# Antibody substitutions against an excisionase-family DNA-binding domain

The site on this excisionase-family DNA-binding protein from Pseudonocardiaceae posed a problem of mixed chemistry. Its helices and loops placed aliphatic and aromatic side chains among hydroxyls and charges of both signs, so an antibody Fv had to cover nonpolar surface while accommodating polar neighbors.

Target sequence: MADKTPPAYLPVSEAAAHLSVSEVTIRRAIRAGKLPHIRLGRLVRVAVDDLDAFAAAHRVAGVTRDPQ

Starting Fv: VH: QVQLVQSGAEVKKPGASVKVSCKASGYTFTDSTMHWVRQAPGQGLEWMGRILIKYGLTKYAPRLQDRVTMTRDTSTSTVYMELSSLRSEDTAVYYCARLGDLSDDEDLYIQYWGQGTTVTVSS VL: DVVMTQSPLSLPVTLGQPASISCKSSQSLIIFGDPNNLNWFQQRPGQSPRRLIYKISNRDSGVPDRFSGSGSGTDFTLKISRVEAEDVGVYYCMQRDPISDTFGQGTRLEIK

Backbone model:
Amino acid sequence: MADKTPPAYLPVSEAAAHLSVSEVTIRRAIRAGKLPHIRLGRLVRVAVDDLDAFAAAHRVAGVTRDPQ
Amino acid sequence: QVQLVQSGAEVKKPGASVKVSCKASGYTFTDSTMHWVRQAPGQGLEWMGRILIKYGLTKYAPRLQDRVTMTRDTSTSTVYMELSSLRSEDTAVYYCARLGDLSDDEDLYIQYWGQGTTVTVSS
Amino acid sequence: DVVMTQSPLSLPVTLGQPASISCKSSQSLIIFGDPNNLNWFQQRPGQSPRRLIYKISNRDSGVPDRFSGSGSGTDFTLKISRVEAEDVGVYYCMQRDPISDTFGQGTRLEIK
Repeated sequence: MADKTPPAYLPVSEAAAHLSVSEVTIRRAIRAGKLPHIRLGRLVRVAVDDLDAFAAAHRVAGVTRDPQ
Repeated sequence: QVQLVQSGAEVKKPGASVKVSCKASGYTFTDSTMHWVRQAPGQGLEWMGRILIKYGLTKYAPRLQDRVTMTRDTSTSTVYMELSSLRSEDTAVYYCARLGDLSDDEDLYIQYWGQGTTVTVSS
Repeated sequence: DVVMTQSPLSLPVTLGQPASISCKSSQSLIIFGDPNNLNWFQQRPGQSPRRLIYKISNRDSGVPDRFSGSGSGTDFTLKISRVEAEDVGVYYCMQRDPISDTFGQGTRLEIK
């Protein structure tokens, strides 16, 4: 088991930076149910492991002419 | 004024490792992502990876992921790129680059590049 | 892996004439509804690279308005409306991706 030095969860801006996508893309993925998240009041947080799984799933889907 | 100053040129033998540093000044170091890009002589640019500096989170190019490690030292505002098991095709100029802010509400990204570090791998 | 293919690879241009560089991706660059995953870079002789265009069509700070970017999906174009002597160099497209970014192979622009 690898030790995690970073926090288990990131705010949307840092999640976007981690995956090299826009914040809108992260929020869209959350709204579509494609990216698990937690809410702490008005704050949205995304687990690093969920971000990495999301990136991997994008790789498998490959071509998206009409992203759902 | 923002500056990215890289460590000096390196000459290495095949099988060795190299660690290139990139010291940042003039901005809040931890609020950025640092990219590493290399360029072999007479060749195009190759993206090597990125590090989200605040947390040390990385993504690496798949061809390099078994040999590259990116780290940072927030106390010295320095990012490191280490490439192990060097081969002659790793001979290149290595650049660090800050390519933009983390904010989605900004349409303007401000970019900065290091001066480049020449790494030569020869027997 | 996403492959970025540029054409032409060598582009001799007369000063004051337009130039056009094509970049095509092996996969759509629309990622979860975001179409804006394509940047353009310039490298002048002997210099570090610099980004010219981000999000397909937005000019970076200090980039002259003779540079414009366009395209969507898999097909992208960088245009220079009137080539100046300072535009000599190599131009790269780059895609952004959650796993790995990728550069095209480059287009060398020369004054003939």

All structures and binding outcomes were computational predictions, and none was measured. Antibody residues are marked HC (heavy chain) or LC (light chain), and numbering runs sequentially along each chain shown. Each mutant was built on and compared with the template, the best design up to that point.

Mutant 1. HC T58L, in CDR-H2, was neither favored nor disfavored by the calculation. Threonine had only grazed target H18, and leucine found no lasting partner, suggesting that added hydrophobicity had little to act on here. LC P98 lost its contact with target V21 at no evident cost. The starting design remained the template.

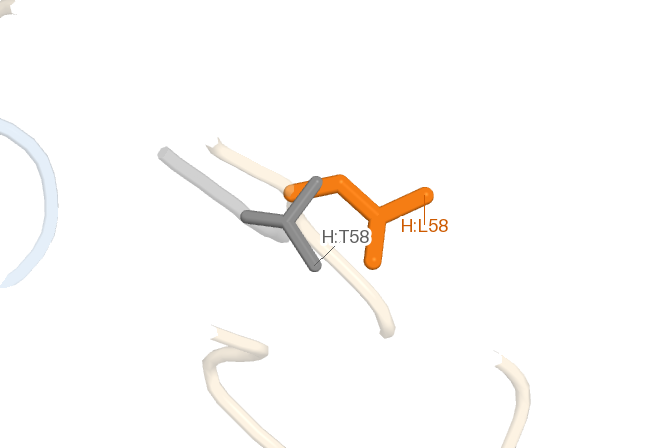
HC T58L is shown with the old side chain in gray and the new in orange; target residues, blue in close-ups, lay too far away to be drawn. Each close-up shows one of several predicted models, with close polar atoms joined by dashes; a bond that most other predictions lack is treated as absent in the text.

Mutant 2. The calculation disfavored LC D97L, in CDR-L3. Aspartate had formed a hydrogen bond to target H58, which a leucine side chain cannot supply. That loss was a plausible cause, although the mutant could not be placed reliably on the target. Aspartate was retained.

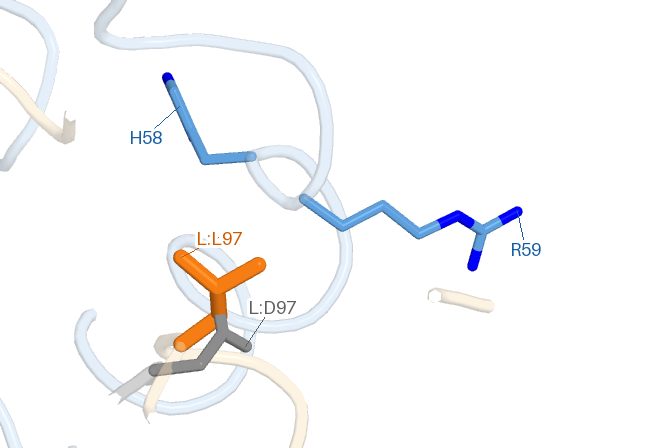
LC D97L is shown with target H58 and R59.

Mutant 3. LC D34V, in CDR-L1, came out level with the template and was not kept. Hydrogen bonds to target S22 and T25 gave way to packing against target R28. Elsewhere, LC I31 gained target T25, while HC Y55, HC L57 and LC F32 lost target P7, P6 and H58, respectively. The new packing may have offset the losses.

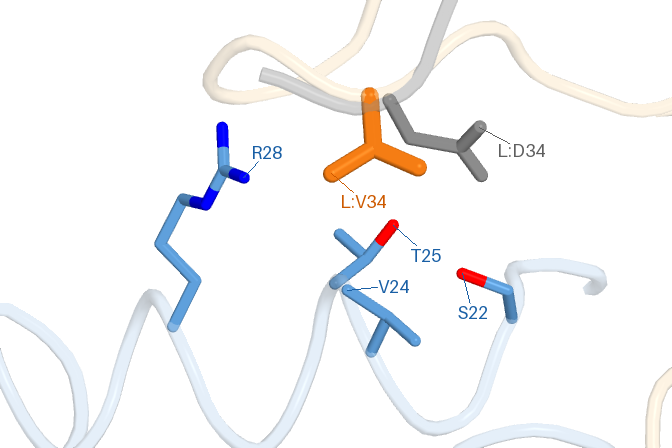
LC D34V is shown with target S22, V24, T25 and R28.

Mutant 4. The calculation was indifferent to HC T58N, and the template stood. Asparagine, like threonine, only brushed target H18, and LC F32 lost contact with target H58. Since polar and nonpolar replacements fared alike, HC position 58 appeared peripheral to the interface.

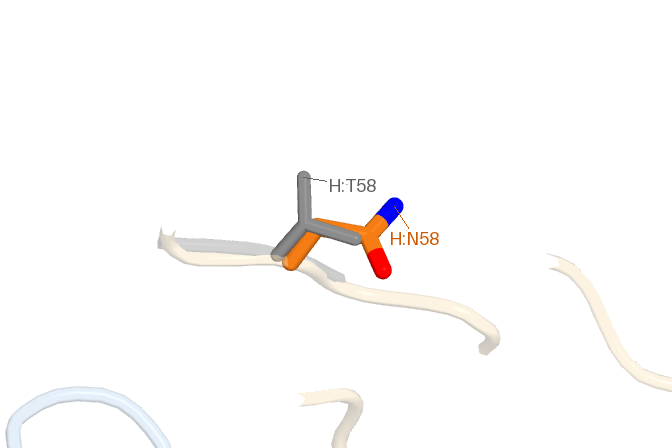
HC T58N is shown with no target residue near enough to be drawn.

Mutant 5. LC R96Q, in CDR-L3, was favored by the calculation and entered the template. Both side chains made only glancing contact with target S20. However, LC D34 gained packing against target V21 and a hydrogen bond to the target S22 backbone, while LC P98 lost target V21. Removing a long, charged side chain may have let neighboring residues settle against this target loop.

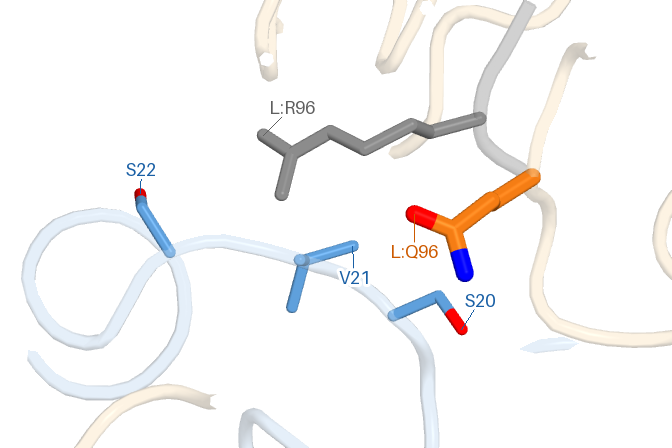
LC R96Q is shown with target S20, V21 and S22.

Mutant 6. HC R50Y, in CDR-H2, was strongly disfavored and was discarded. Arginine had formed hydrogen bonds to target S20 and the backbone of target H18. The mutant gave no dependable model of the complex, but a rigid ring with one hydroxyl probably could not reproduce the reach and multiple donors of arginine.

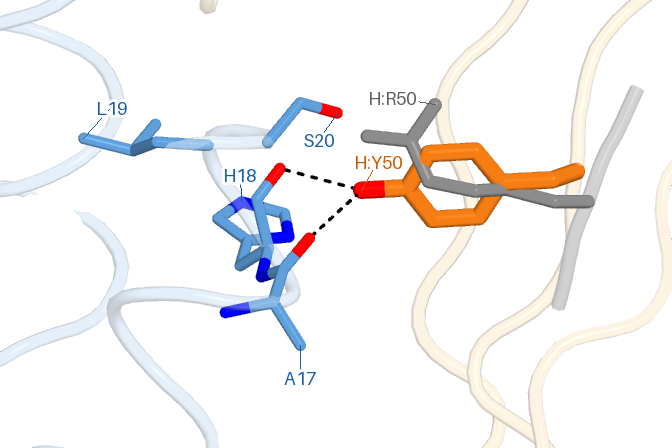
HC R50Y is shown with target A17, H18, L19 and S20.

Mutant 7. The calculation disfavored LC P98M, in CDR-L3, so proline stayed. Its compact ring had rested against target L19 and A55, whereas the mutant's placement was uncertain. Methionine is also nonpolar, which suggested that the position depended on proline's small size or its restraint of the backbone.

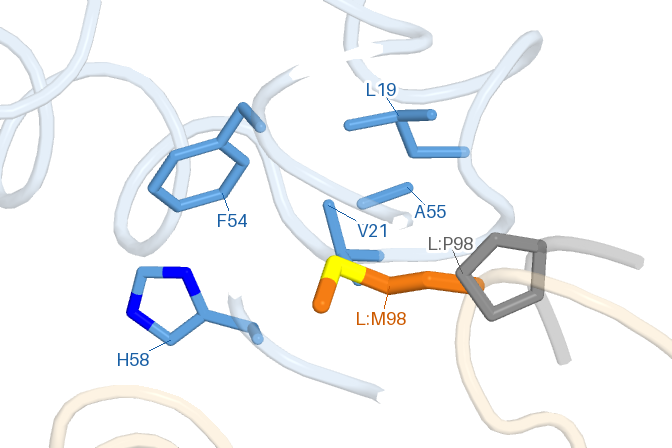
LC P98M is shown with target L19, V21, F54, A55 and H58.

Mutant 8. LC D34V, now on the template carrying LC R96Q, was again neutral and was not adopted. Aspartate had contacted target V21 and formed hydrogen bonds to target S22 and T25, while valine lay against target V24 and R28. HC K54 gained a salt bridge to target E14, and HC Y55 gained a hydrogen bond to that glutamate and contact with target P6. These gains may have compensated for the lost bonds.

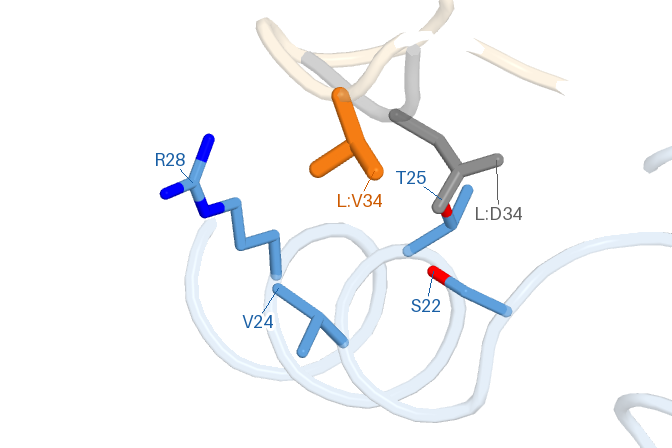
LC D34V is shown with target S22, V24, T25 and R28, with the old binder overlaid on the new pose.

Mutant 9. HC D104N, in CDR-H3, made no appreciable difference to the calculation. Aspartate had sat near the like charge of target E23, and asparagine made no persistent contact. HC S103 gained target A16 and A17, and LC N37 formed a hydrogen bond to the target S20 backbone. The contacts did not explain why these apparent gains brought no benefit. The template was unchanged.

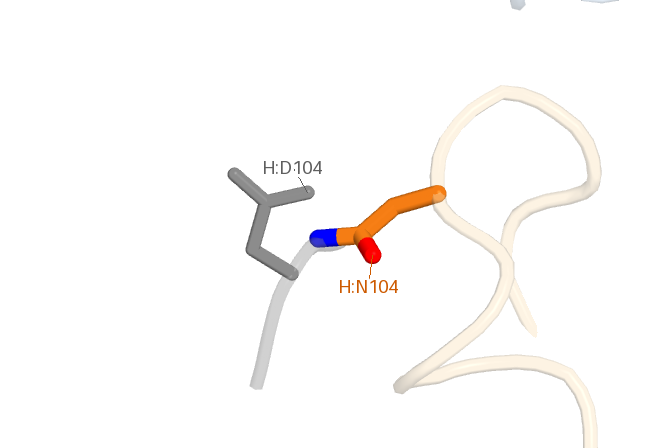
HC D104N is shown with the old binder overlaid on the new pose and no target residue within drawing range.

Mutant 10. HC Y55W, in CDR-H2, was neither favored nor disfavored, and tyrosine was kept. Tyrosine had covered target L10, P11 and E14. Tryptophan retained target L10 and formed a hydrogen bond to target E14, which also gained a salt bridge from HC K54. Either aromatic side chain seemed to suit this partly polar patch.

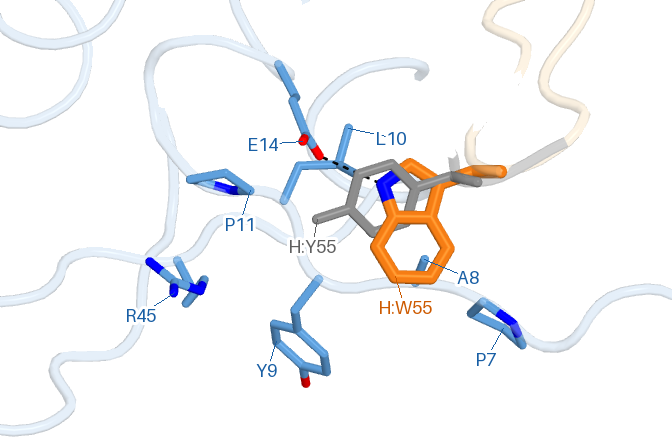
HC Y55W is shown with target residues including L10, P11 and E14.

Mutant 11. LC F32S, in CDR-L1, was disfavored by the calculation and set aside. Phenylalanine had nestled among target R28, A29, A32, K34, F54 and H58, with a backbone hydrogen bond to target R28. No reliable arrangement emerged for the mutant. Serine was probably too small and polar to cover this surface of rings, methyl groups and the aliphatic stems of basic residues.

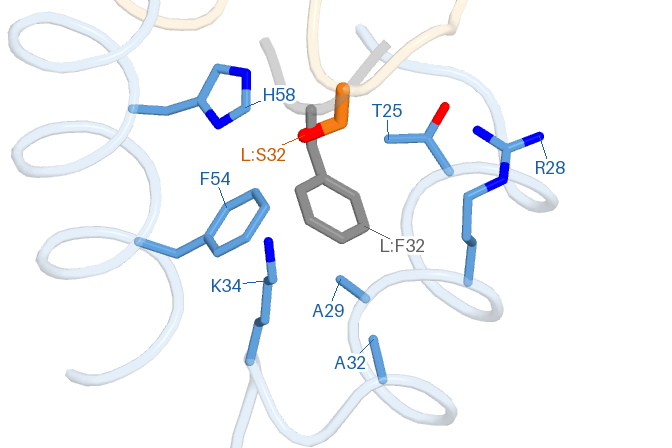
LC F32S is shown with target T25, R28, A29, A32, K34, F54 and H58.

Mutant 12. The calculation disfavored LC D34T, leaving the template as it was. Threonine exchanged aspartate's contacts with target V21, S22 and T25 for packing against target V24 and a hydrogen bond to target R28. LC P98 regained target V21, and LC F32 lost target H58. Similarly shaped valine had given up the same charge and hydrogen bonds without penalty, so the contacts left this result unexplained.

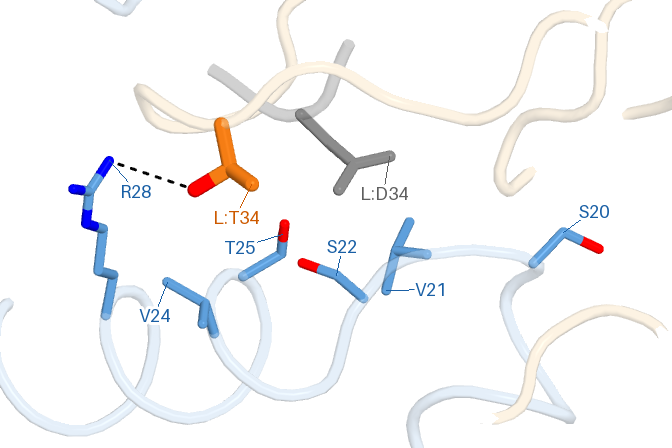
LC D34T is shown with target S20, V21, S22, V24, T25 and R28.

Mutant 13. LC I31F, in CDR-L1, was favored and was carried forward. Isoleucine had reached target F54 and A55. Phenylalanine kept both and extended to target V21, H58 and R59. The broader ring probably filled this largely nonpolar patch more completely, alongside the target's own aromatic side chains.

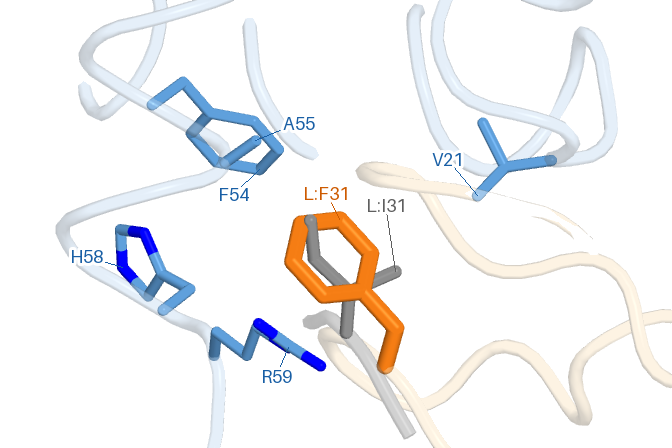
LC I31F is shown with target V21, F54, A55, H58 and R59.

Mutant 14. The calculation favored LC N36L, in CDR-L1, and the substitution joined the template. Asparagine had no stable target contact, and leucine only skimmed target S20 and V21. Nearby, LC F31 gained target T25, while LC D34 traded its contacts with target V21 and S22 for a salt bridge to target R28. The benefit may therefore have come indirectly, through a shift in the antibody loop.

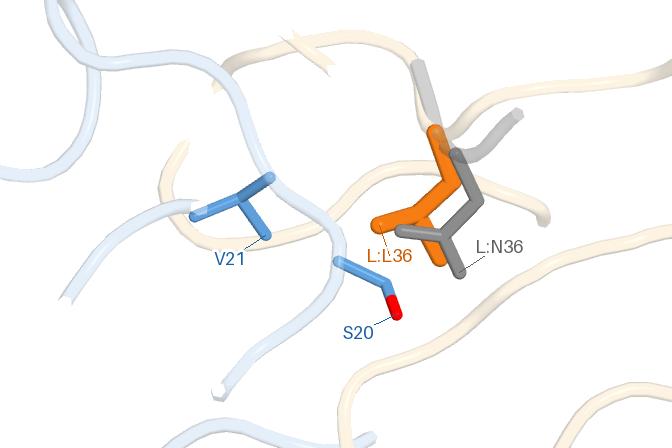
LC N36L is shown with target S20 and V21.

Mutant 15. LC P98F was strongly disfavored by the calculation and was not retained. Phenylalanine preserved proline's contacts with target L19 and A55, reached target R59 and added a hydrogen bond between its backbone and that of target L19. However, target R59 lost its packing with LC F31 and its salt bridge with LC D97. As with methionine, extra bulk or lost backbone restraint may have disturbed the fit.

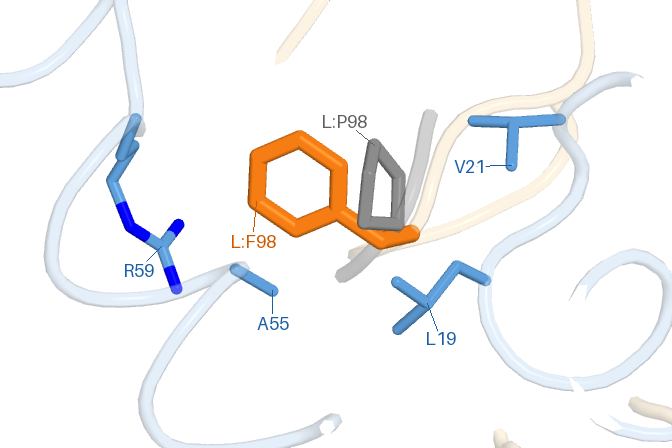
LC P98F is shown with target L19, V21, A55 and R59.

The best design overall was mutant 14, carrying LC I31F+N36L+R96Q. The calculation strongly favored it over the start, and its interface was predicted with moderate confidence.

Final Fv: VH: QVQLVQSGAEVKKPGASVKVSCKASGYTFTDSTMHWVRQAPGQGLEWMGRILIKYGLTKYAPRLQDRVTMTRDTSTSTVYMELSSLRSEDTAVYYCARLGDLSDDEDLYIQYWGQGTTVTVSS VL: DVVMTQSPLSLPVTLGQPASISCKSSQSLIFFGDPLNLNWFQQRPGQSPRRLIYKISNRDSGVPDRFSGSGSGTDFTLKISRVEAEDVGVYYCMQQDPISDTFGQGTRLEIK

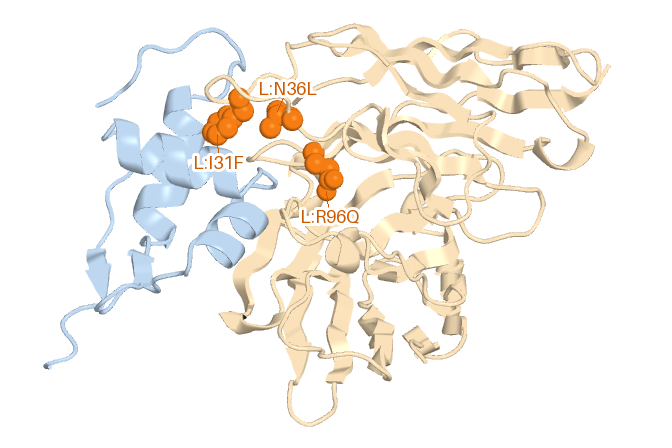
The final complex is shown with the target in pale blue, the antibody in pale orange and the side chains of LC I31F+N36L+R96Q as orange spheres.

Taken together, the predictions favored aromatic side chains at LC 31 and 32 against the surface around target F54 and H58, and a compact proline at LC 98 beside target L19 and A55. The preferred polar anchors were arginine at HC 50, bonding to the target H18 backbone, and aspartate at LC 97, near target H58 and R59. At the margin near target S20, glutamine at LC 96 and leucine at LC 36 were favored, apparently through their neighbors. LC 34 accepted aspartate or valine but fared worse with threonine, while HC 55, 58 and 104 tolerated the substitutions tried. The predictions argued against shrinking LC F32 to serine, replacing either polar anchor with a hydrophobic or aromatic residue, and enlarging LC P98, even when the larger residue made more contacts of its own.